Reading a Two-Helix Minibinder Against a Bacterial Signaling Domain

Our target was a methyl-accepting transducer domain-containing protein from bacteria; domains of this family help relay chemotaxis signals inside the cell. Its site is entirely helical, with a greasy seam of Val, Ala, Leu and Met edged by charged residues.

Target sequence: MLISDSVGRVENGTTLVAEAGTVIDEVVVAVKHVTDIMGEISAASAEQSSGIEQVNQAVNQMDEVTQQNAALVEEAAAAALSLEEQATLLRDAVASFRTT

The starting design was a 74-residue minibinder, two helices joined by a short loop.

Starting binder sequence: RRMIERNLKRVEELRKMVEELIENIERNMEELRRIGGIPGLIRRNERQLDALRRILRRLDRIEAELNELMAALS

Co-folded model of the target and the binder:
């Protein structure tokens, strides 16, 4: 009677240890999967940060080009005004010639 | 007559420069919109386009005036 109870307890203990080992292995595999996914998320986050920096650099370059274009617009306006003045002087000269 | 022709050539040269600048500004605006837009830069480029289009209209008037003077002298 006592020996049968002791054997039953050992068998239950052995089964629980085996089941615990299986669960521990499954947890190890799951932790590894989570760790791998976290690594992928970290790499993607670093890539996003690099892309944002490239956008900032492109914006700064476009701002510089926009300022250079403003100077060219002012130069074009000055040239157009000069040409308008010359056309007016030519018209006045032609009108003066024809009235005489 | 040679003064008028010289000024017509200058008008054409300036028109080509203005048209190239318009194309460049339009490309910049497309890139700014693709990036997600920066309203301050977009507005500055729009004002530059408006100024350049006004310059083109002024050049058209100058060219028409010079052509009228050429016709009057021939």
């Amino acid at each position: 009677m006592l020996i049968s109870d002791s054997v039953g307890r050992v068998e239950n203990g052995t089964t629980l240890v085996a089941e615990a080992g299986t669960v521990i292995d499954e947890v190890v595999v799951a932790v590894k999967h989570v760790t791998d996914i976290m690594g992928e998320i970290s790499a993607a986050s670093a890539e996003q940060s690099s892309g944002i920096e490239q956008v900032n650099q492109a914006v700064n370059q476009m701002d510089e080009v926009t300022q250079q274009n403003a100077a060219l617009v002012e130069e074009a306006a000055a040239a157009a005004l000069s040409l308008e003045e010359q056309a007016t002087l030519l018209r006045d000269a032609v009108a003066s010639f024809r009235t005489t | 007559r040679r003064m008028i022709e010289r000024n017509l050539k200058r008008v054409e040269e300036l028109r080509k420069m203005v048209e190239e600048l318009i194309e460049n500004i339009e490309r910049n605006m497309e890139e700014l919109r693709r990036i997600g837009g920066i309203p301050g830069l977009i507005r500055r480029n729009e004002r530059q386009l408006d100024a350049l289009r006004r310059i083109l209209r002024r050049l058209d008037r100058i060219e028409a005036e010079l052509n009228e003077l050429m016709a009057a002298l021939s």

In the starting model, both helices lay along the target. From helix 1, Leu14, Leu21, Ile25, Leu32 and Ile35 faced the seam; from helix 2, Leu52, Ile55, Ile62, Leu66 and Leu69 did the same. Around them, binder Arg44 paired with target Asp63, Arg58 with Glu84, and Glu65 with Arg91. The structures are models, and every gain, loss or tie reported here is a computed estimate, not a measurement.

Each trial changed two residues of the running best. Try to guess each outcome before hearing it.

Trial 1. The mutations were p.Asn7Pro + p.Gln48Asp. Asn7, near the start of helix 1, rested against target Gln86. Gln48, in helix 2, hydrogen-bonded to the backbone of Thr66 and lay against Asn69 and Val73. The double mutant was expected to be a stronger binder than the start, and became the running best. Pro7 made only slight contact with Leu83, Gln86 and Leu90, while Asp48 sat against Ala70 and Val73. Since hydrogen bonds were lost, including one from Arg10 to Gln86, the contacts don't explain the gain.

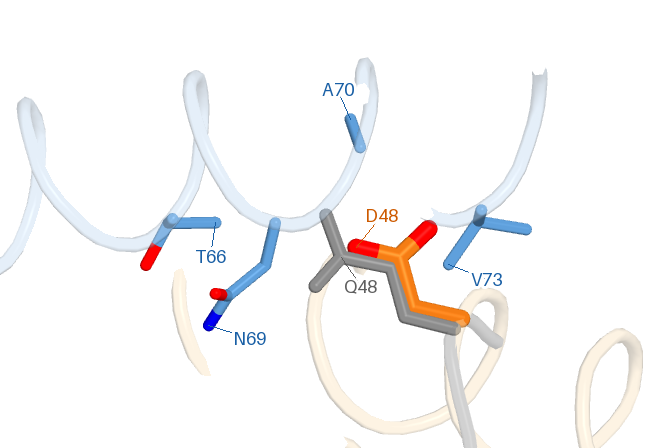
Close-up of p.Gln48Asp with target residues Thr66, Asn69, Ala70 and Val73; the old side chain is gray, the new one orange and the target's residues blue. Throughout, dashed lines are the polar contacts of just the one model drawn; some don't hold up in repeat predictions, and the text doesn't count them.

Trial 2. Next came p.Ile25Tyr + p.Leu41Ile. Ile25, in helix 1, sat against target Asn69; Leu41, at the start of helix 2, covered Asp63. This pair was expected to be a far weaker binder, so the running best stayed. The model offered no dependable placement for either new side chain, leaving no new contacts to interpret. The bulk and hydroxyl of Tyr may have suited that spot poorly, but the two changes weren't separated.

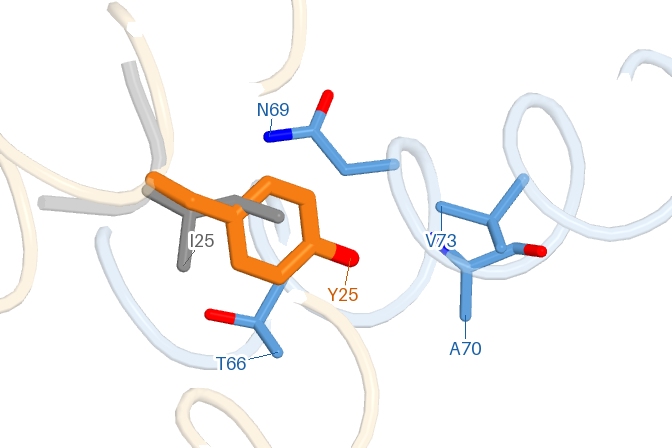
Close-up of p.Ile25Tyr with target residues Thr66, Asn69, Ala70 and Val73.

Trial 3. The mutations were p.Ala51Leu + p.Leu66Phe, both in helix 2. Ala51 made slight contact with target Val73, and Leu66 nestled against Ala87. The result was expected to be a weaker binder than the running best, which was kept. Yet contact grew: Leu51 pressed on Val73, and Phe66 reached Gln86, Ala87 and Leu90. One possible reading is that the added bulk strained a seam already well filled.

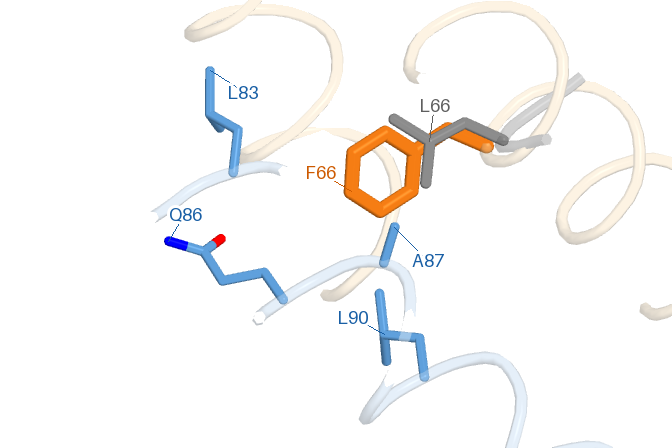
Close-up of p.Leu66Phe with target residues Leu83, Gln86, Ala87 and Leu90.

Trial 4. Here we had p.Ile25Leu + p.Leu69Tyr. Ile25 again lay against target Asn69, and Leu69, late in helix 2, touched Leu90, Arg91 and Val94. The pair was expected to be a far weaker binder, and the running best was unchanged. Neither new residue had a trustworthy position in the model. Ile to Leu is a mild change, so the larger, more polar Tyr69 is the likelier culprit, though that is only an inference.

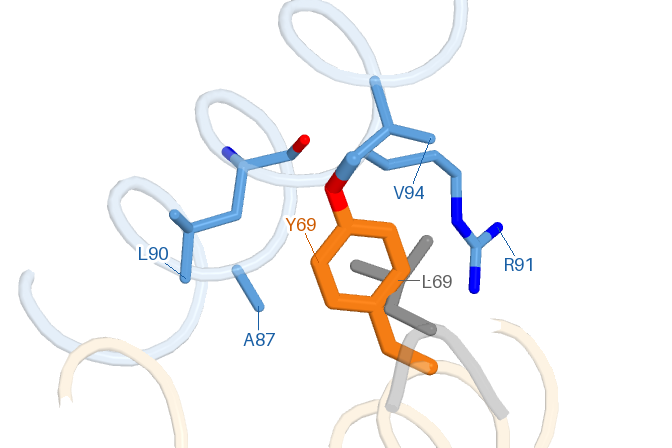
Close-up of p.Leu69Tyr with target residues Ala87, Leu90, Arg91 and Val94.

Trial 5. The mutations were p.Glu31His + p.Leu73Trp. Glu31, in helix 1, leaned on target Met62; Leu73, near the end of helix 2, covered Val94. This version was expected to be a weaker binder and was set aside. His31 kept Met62 and gained a hydrogen bond to Ser45, while Trp73 touched Val94 and Phe97. Elsewhere, Met3 lost Leu90 and Leu69 lost Val94. Bulky Trp may have disturbed its greasy neighbors.

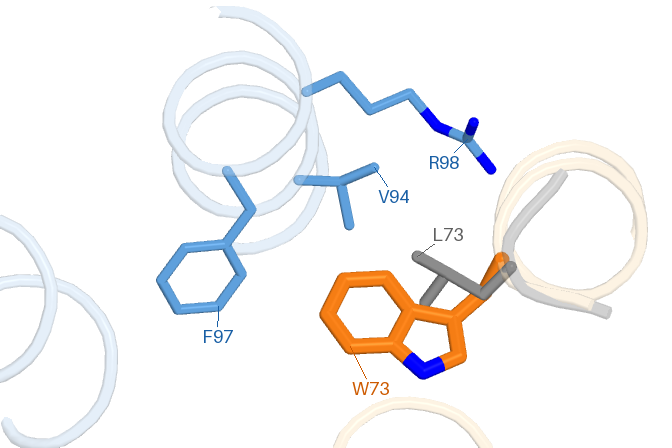
Close-up of p.Leu73Trp with target residues Val94, Phe97 and Arg98, the old binder laid onto the new pose.

Trial 6. Now p.Asn28Leu + p.Ile55Val. Asn28, in helix 1, hydrogen-bonded to target Thr66; Ile55, in helix 2, sat on Ala76 and Ala77. The double mutant was expected to be a stronger binder, and it replaced the running best. Leu28 met Met38, Met62 and Val65, whereas the shorter Val55 kept only Ala77. The salt bridge from Arg44 to Asp63 also disappeared. A greasy side chain among greasy neighbors at 28 is the likeliest source of the gain.

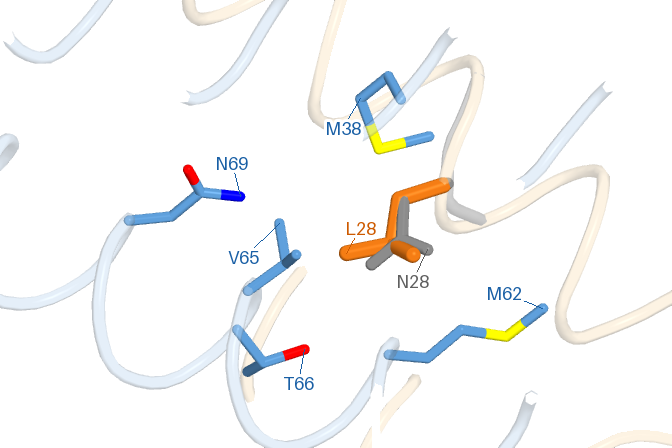
Close-up of p.Asn28Leu with target residues Met38, Met62, Val65, Thr66 and Asn69, the old binder laid onto the new pose.

Trial 7. The mutations were p.Met17Ala + p.Ile38Gln. Met17, in helix 1, lay against target Val28, and Ile38, in the loop, against Val59. Once more the pair was expected to be a stronger binder, and it was carried forward. Ala17 and Gln38 kept those same partners. Arg44 regained its salt bridge to Asp63, though Arg10 lost Leu83. The restored charge pairing may have helped; the contacts don't show which mutation mattered.

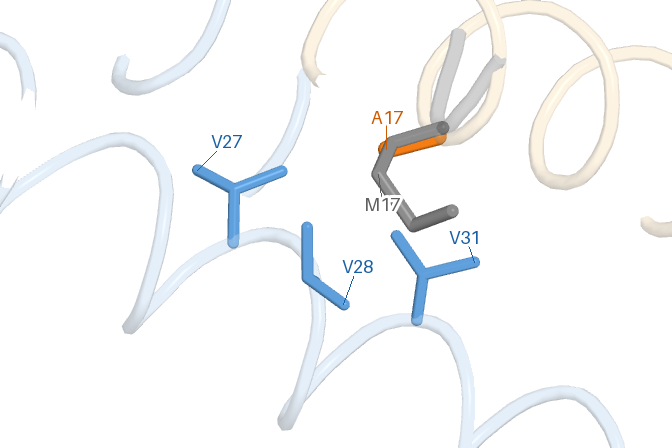
Close-up of p.Met17Ala with target residues Val27, Val28 and Val31.

Trial 8. This one was p.Arg1Ser + p.Val55Ile, the second returning position 55 to its starting residue. Arg1, at the loose front end, had no steady target contact; Val55 touched Ala77. The pair was expected to be a stronger binder and became the new running best. Ser1 still touched nothing steadily, while Ile55 covered both Ala76 and Ala77. The extra greasy surface of Ile is the simplest explanation, though Arg1Ser was never tested alone.

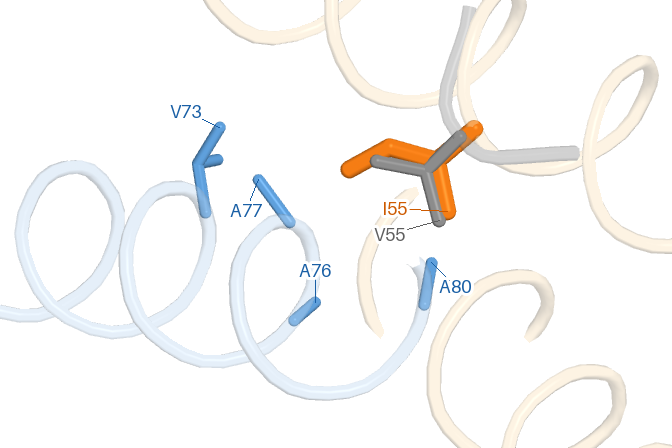
Close-up of p.Val55Ile with target residues Val73, Ala76, Ala77 and Ala80.

Trial 9. The mutations were p.Arg27Glu + p.Glu65Met. Arg27, in helix 1, rested on target Met38; Glu65, in helix 2, touched Ala87 and formed a salt bridge with Arg91. The result was expected to bind about as well as the running best, which was retained. Glu27 kept Met38 and added a hydrogen bond to Ser42. Met65 still covered Ala87 and Arg91 but, being uncharged, lost the salt bridge, and Glu68 lost its own to Arg91. Gains and losses may have roughly cancelled.

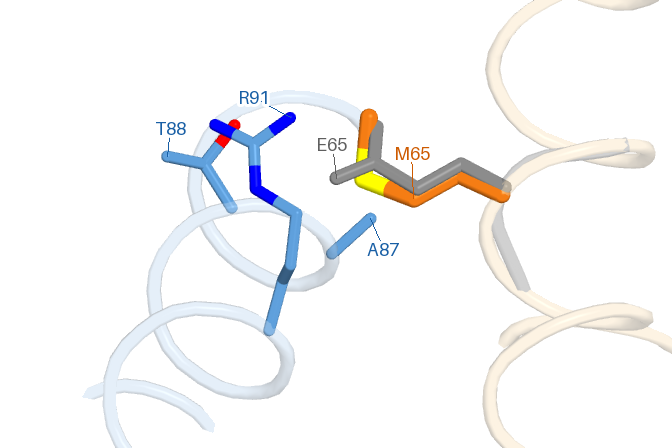
Close-up of p.Glu65Met with target residues Ala87, Thr88 and Arg91.

Trial 10. Two Phe residues entered helix 1: p.Ile4Phe + p.Leu21Phe. Ile4 made slight contact with target Leu90, and Leu21 sat on Asn69 and Leu72. The pair was expected to be a far weaker binder, so nothing was carried forward. Phe4 pressed more fully on Leu90, and Phe21 spread over Val31, Asn69, Leu72 and Val73. But Ile25 lost Asn69 and Asp48 lost Ala70, which suggests the larger rings displaced their neighbors.

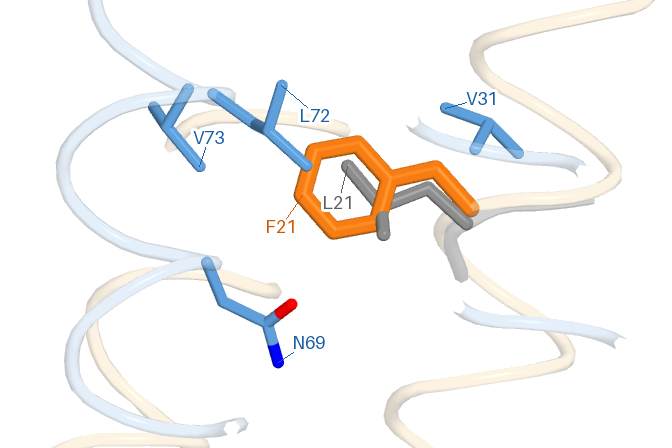
Close-up of p.Leu21Phe with target residues Val31, Asn69, Leu72 and Val73.

Trial 11. The mutations were p.Arg6Tyr + p.Leu41Val. Arg6, early in helix 1, lay along target Val17; Leu41 covered Asp63 and Thr66. This design was expected to be a far weaker binder, and the running best held. Tyr6 found no steady partner, and Val41 touched only Thr66. Val is shorter than Leu, which fits the lost reach to Asp63, but both positions lost contact and share the suspicion.

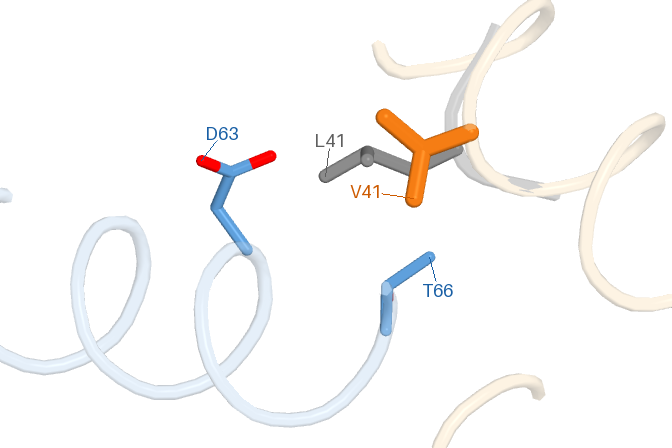
Close-up of p.Leu41Val with target residues Asp63 and Thr66.

Trial 12. Next, p.Ala17Asn + p.Glu68Arg. Ala17 sat against target Val28, and Glu68, in helix 2, formed a salt bridge with Arg91. The double mutant was expected to be a far weaker binder and was dropped. Neither Asn17 nor Arg68 held a steady contact, and Glu65 lost its packing on Arg91. Polar Asn beside Val, or Arg facing Arg, could each be to blame; the pair can't tell us which.

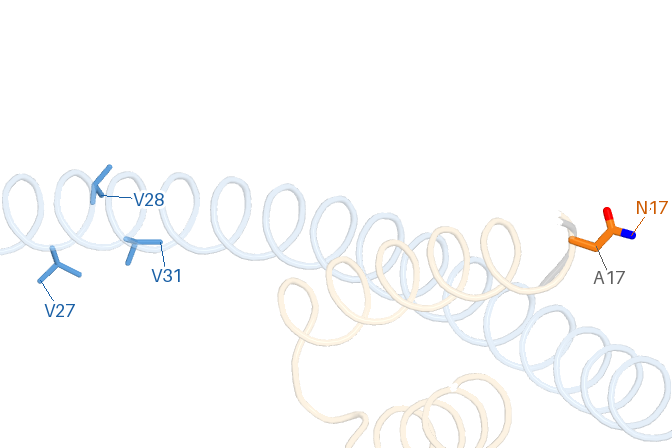
Close-up of p.Ala17Asn with target residues Val27, Val28 and Val31.

Trial 13. The mutations were p.Leu28Val + p.Ile62His. Leu28 lay between target Met38 and Met62; Ile62, in helix 2, touched Leu83 and Glu84. The pair was expected to be a weaker binder, and the running best stayed. Val28 kept both Met residues and added Val65, while His62 kept its partners and gained a hydrogen bond to the backbone of Ala80. The contacts look no poorer, so they don't explain the drop.

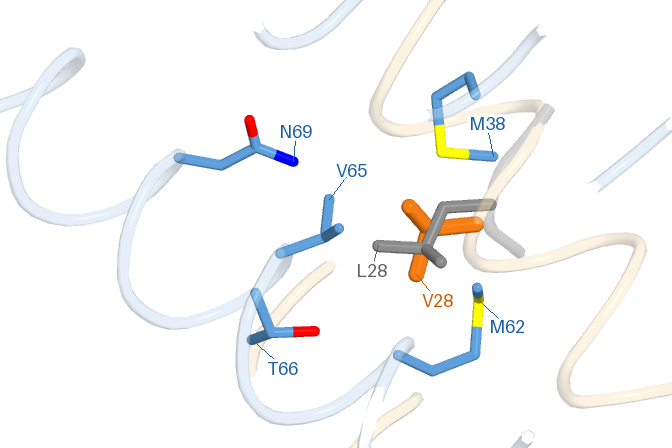
Close-up of p.Leu28Val with target residues Met38, Met62, Val65, Thr66 and Asn69.

Trial 14. Here p.Pro7Asn + p.Asp48Gln restored both starting residues from trial 1. Pro7 grazed target Val17, Leu83, Gln86 and Leu90; Asp48 sat on Ala70 and Val73. The reversal was expected to bind about as well as the running best, which was kept. Asn7 settled on Gln86, and Gln48 recovered its hydrogen bond to the Thr66 backbone while touching Asn69, Ala70 and Val73. In this later background, the earlier predicted advantage was no longer visible.

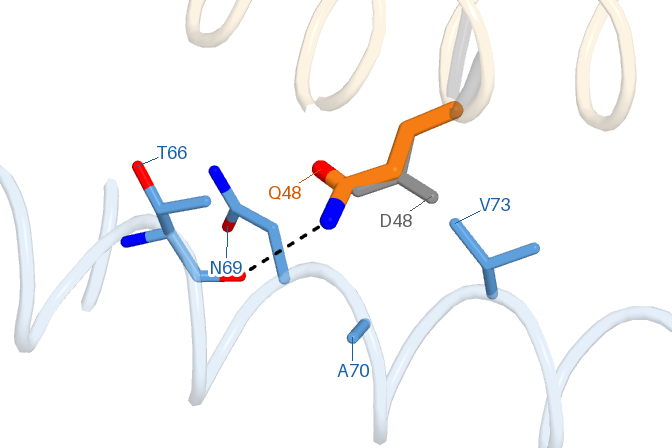
Close-up of p.Asp48Gln with target residues Thr66, Asn69, Ala70 and Val73.

Trial 15. The mutations were p.Leu41Val + p.Leu73Gln. Leu41 covered target Asp63 and Thr66, and Leu73 covered Val94. The pair was expected to be a far weaker binder and went no further. Val41 again kept only Thr66, Gln73 made just a glancing contact with Val94, and Ile35 lost Val59. Less greasy surface at the two ends of helix 2 is a reasonable explanation.

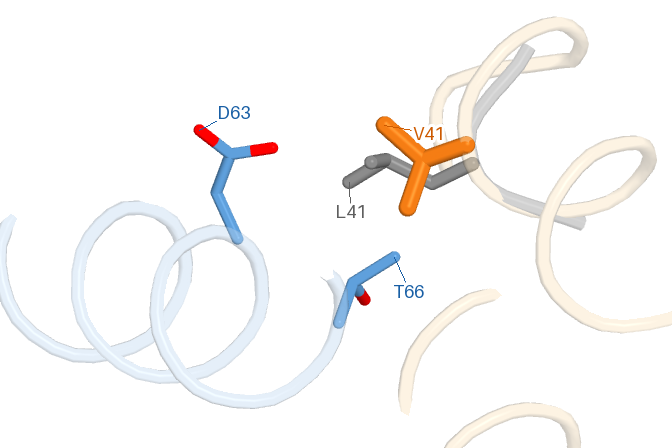
Close-up of p.Leu41Val with target residues Asp63 and Thr66.

Trial 16. Last came p.Arg6Tyr + p.Gln38Lys. Arg6 lay along target Val17, and Gln38, in the loop, sat against Val59. This version was expected to be a weaker binder, so the running best stood. Tyr6 did hold Val17 this time, but Lys38 had only slight contact with Val59. A charged Lys may suit Val poorly, though Tyr6 could also have contributed.

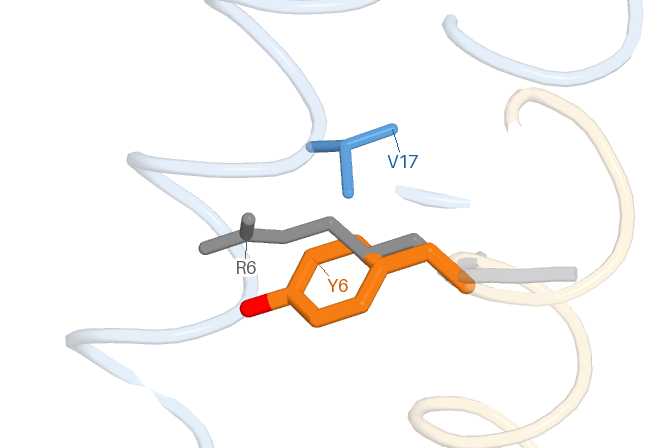
Close-up of p.Arg6Tyr with target residue Val17.

The overall best was therefore the design from trial 8, expected to be a far stronger binder than the start. It differed by Arg1Ser, Asn7Pro, Met17Ala, Asn28Leu, Ile38Gln and Gln48Asp.

Final binder sequence: SRMIERPLKRVEELRKAVEELIENIERLMEELRRIGGQPGLIRRNERDLDALRRILRRLDRIEAELNELMAALS

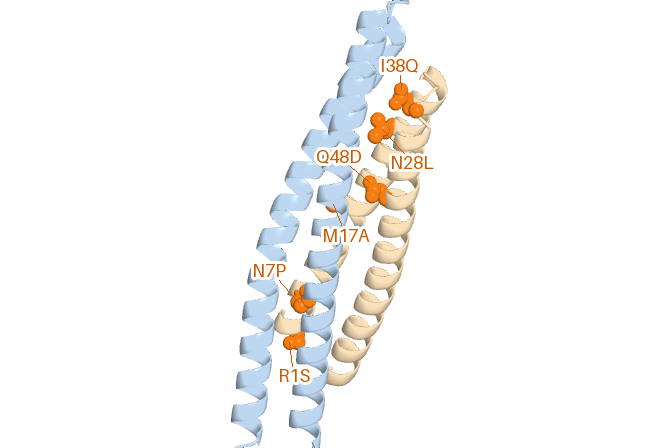
The whole final complex, with the target pale blue, the binder pale orange and the side chains that differ from the start shown as orange spheres.

What does this target want from a binder? The predictions favor two helices with a continuous greasy face. In helix 1, that means Leu14, Leu21, Ile25, Leu28, Leu32 and Ile35; in helix 2, Leu41, Leu52, Ile55, Ile62, Leu66, Leu69 and Leu73. Medium-sized aliphatic side chains suit these places. At 28, Leu arrived in a favorable pair and Val in an unfavorable one. At 41, neither Ile nor Val appeared in a successful pair. Position 17 appears to suit a small, nonpolar Ala beside target Val28.

Charge belongs at the rim. Arg10 facing target Asp25, Arg44 facing Asp63, Arg58 facing Glu84, and Glu65 and Glu68 facing Arg91 are all sensible pairings, though trial 9 suggests that losing the last two can be offset. Glu13 lies near Asp25, a like-charge neighbor that was never tested. Positions 7 and 48 look tolerant, and Gln at 38 fared better than Lys, within pairs.

What to avoid, on these predictions, is aromatic bulk forced into the seam at 21, 25, 66, 69 or 73, even when it adds contacts, and polar groups at 17 or 73. Because every trial changed two residues, these remain leanings, best checked by single mutations.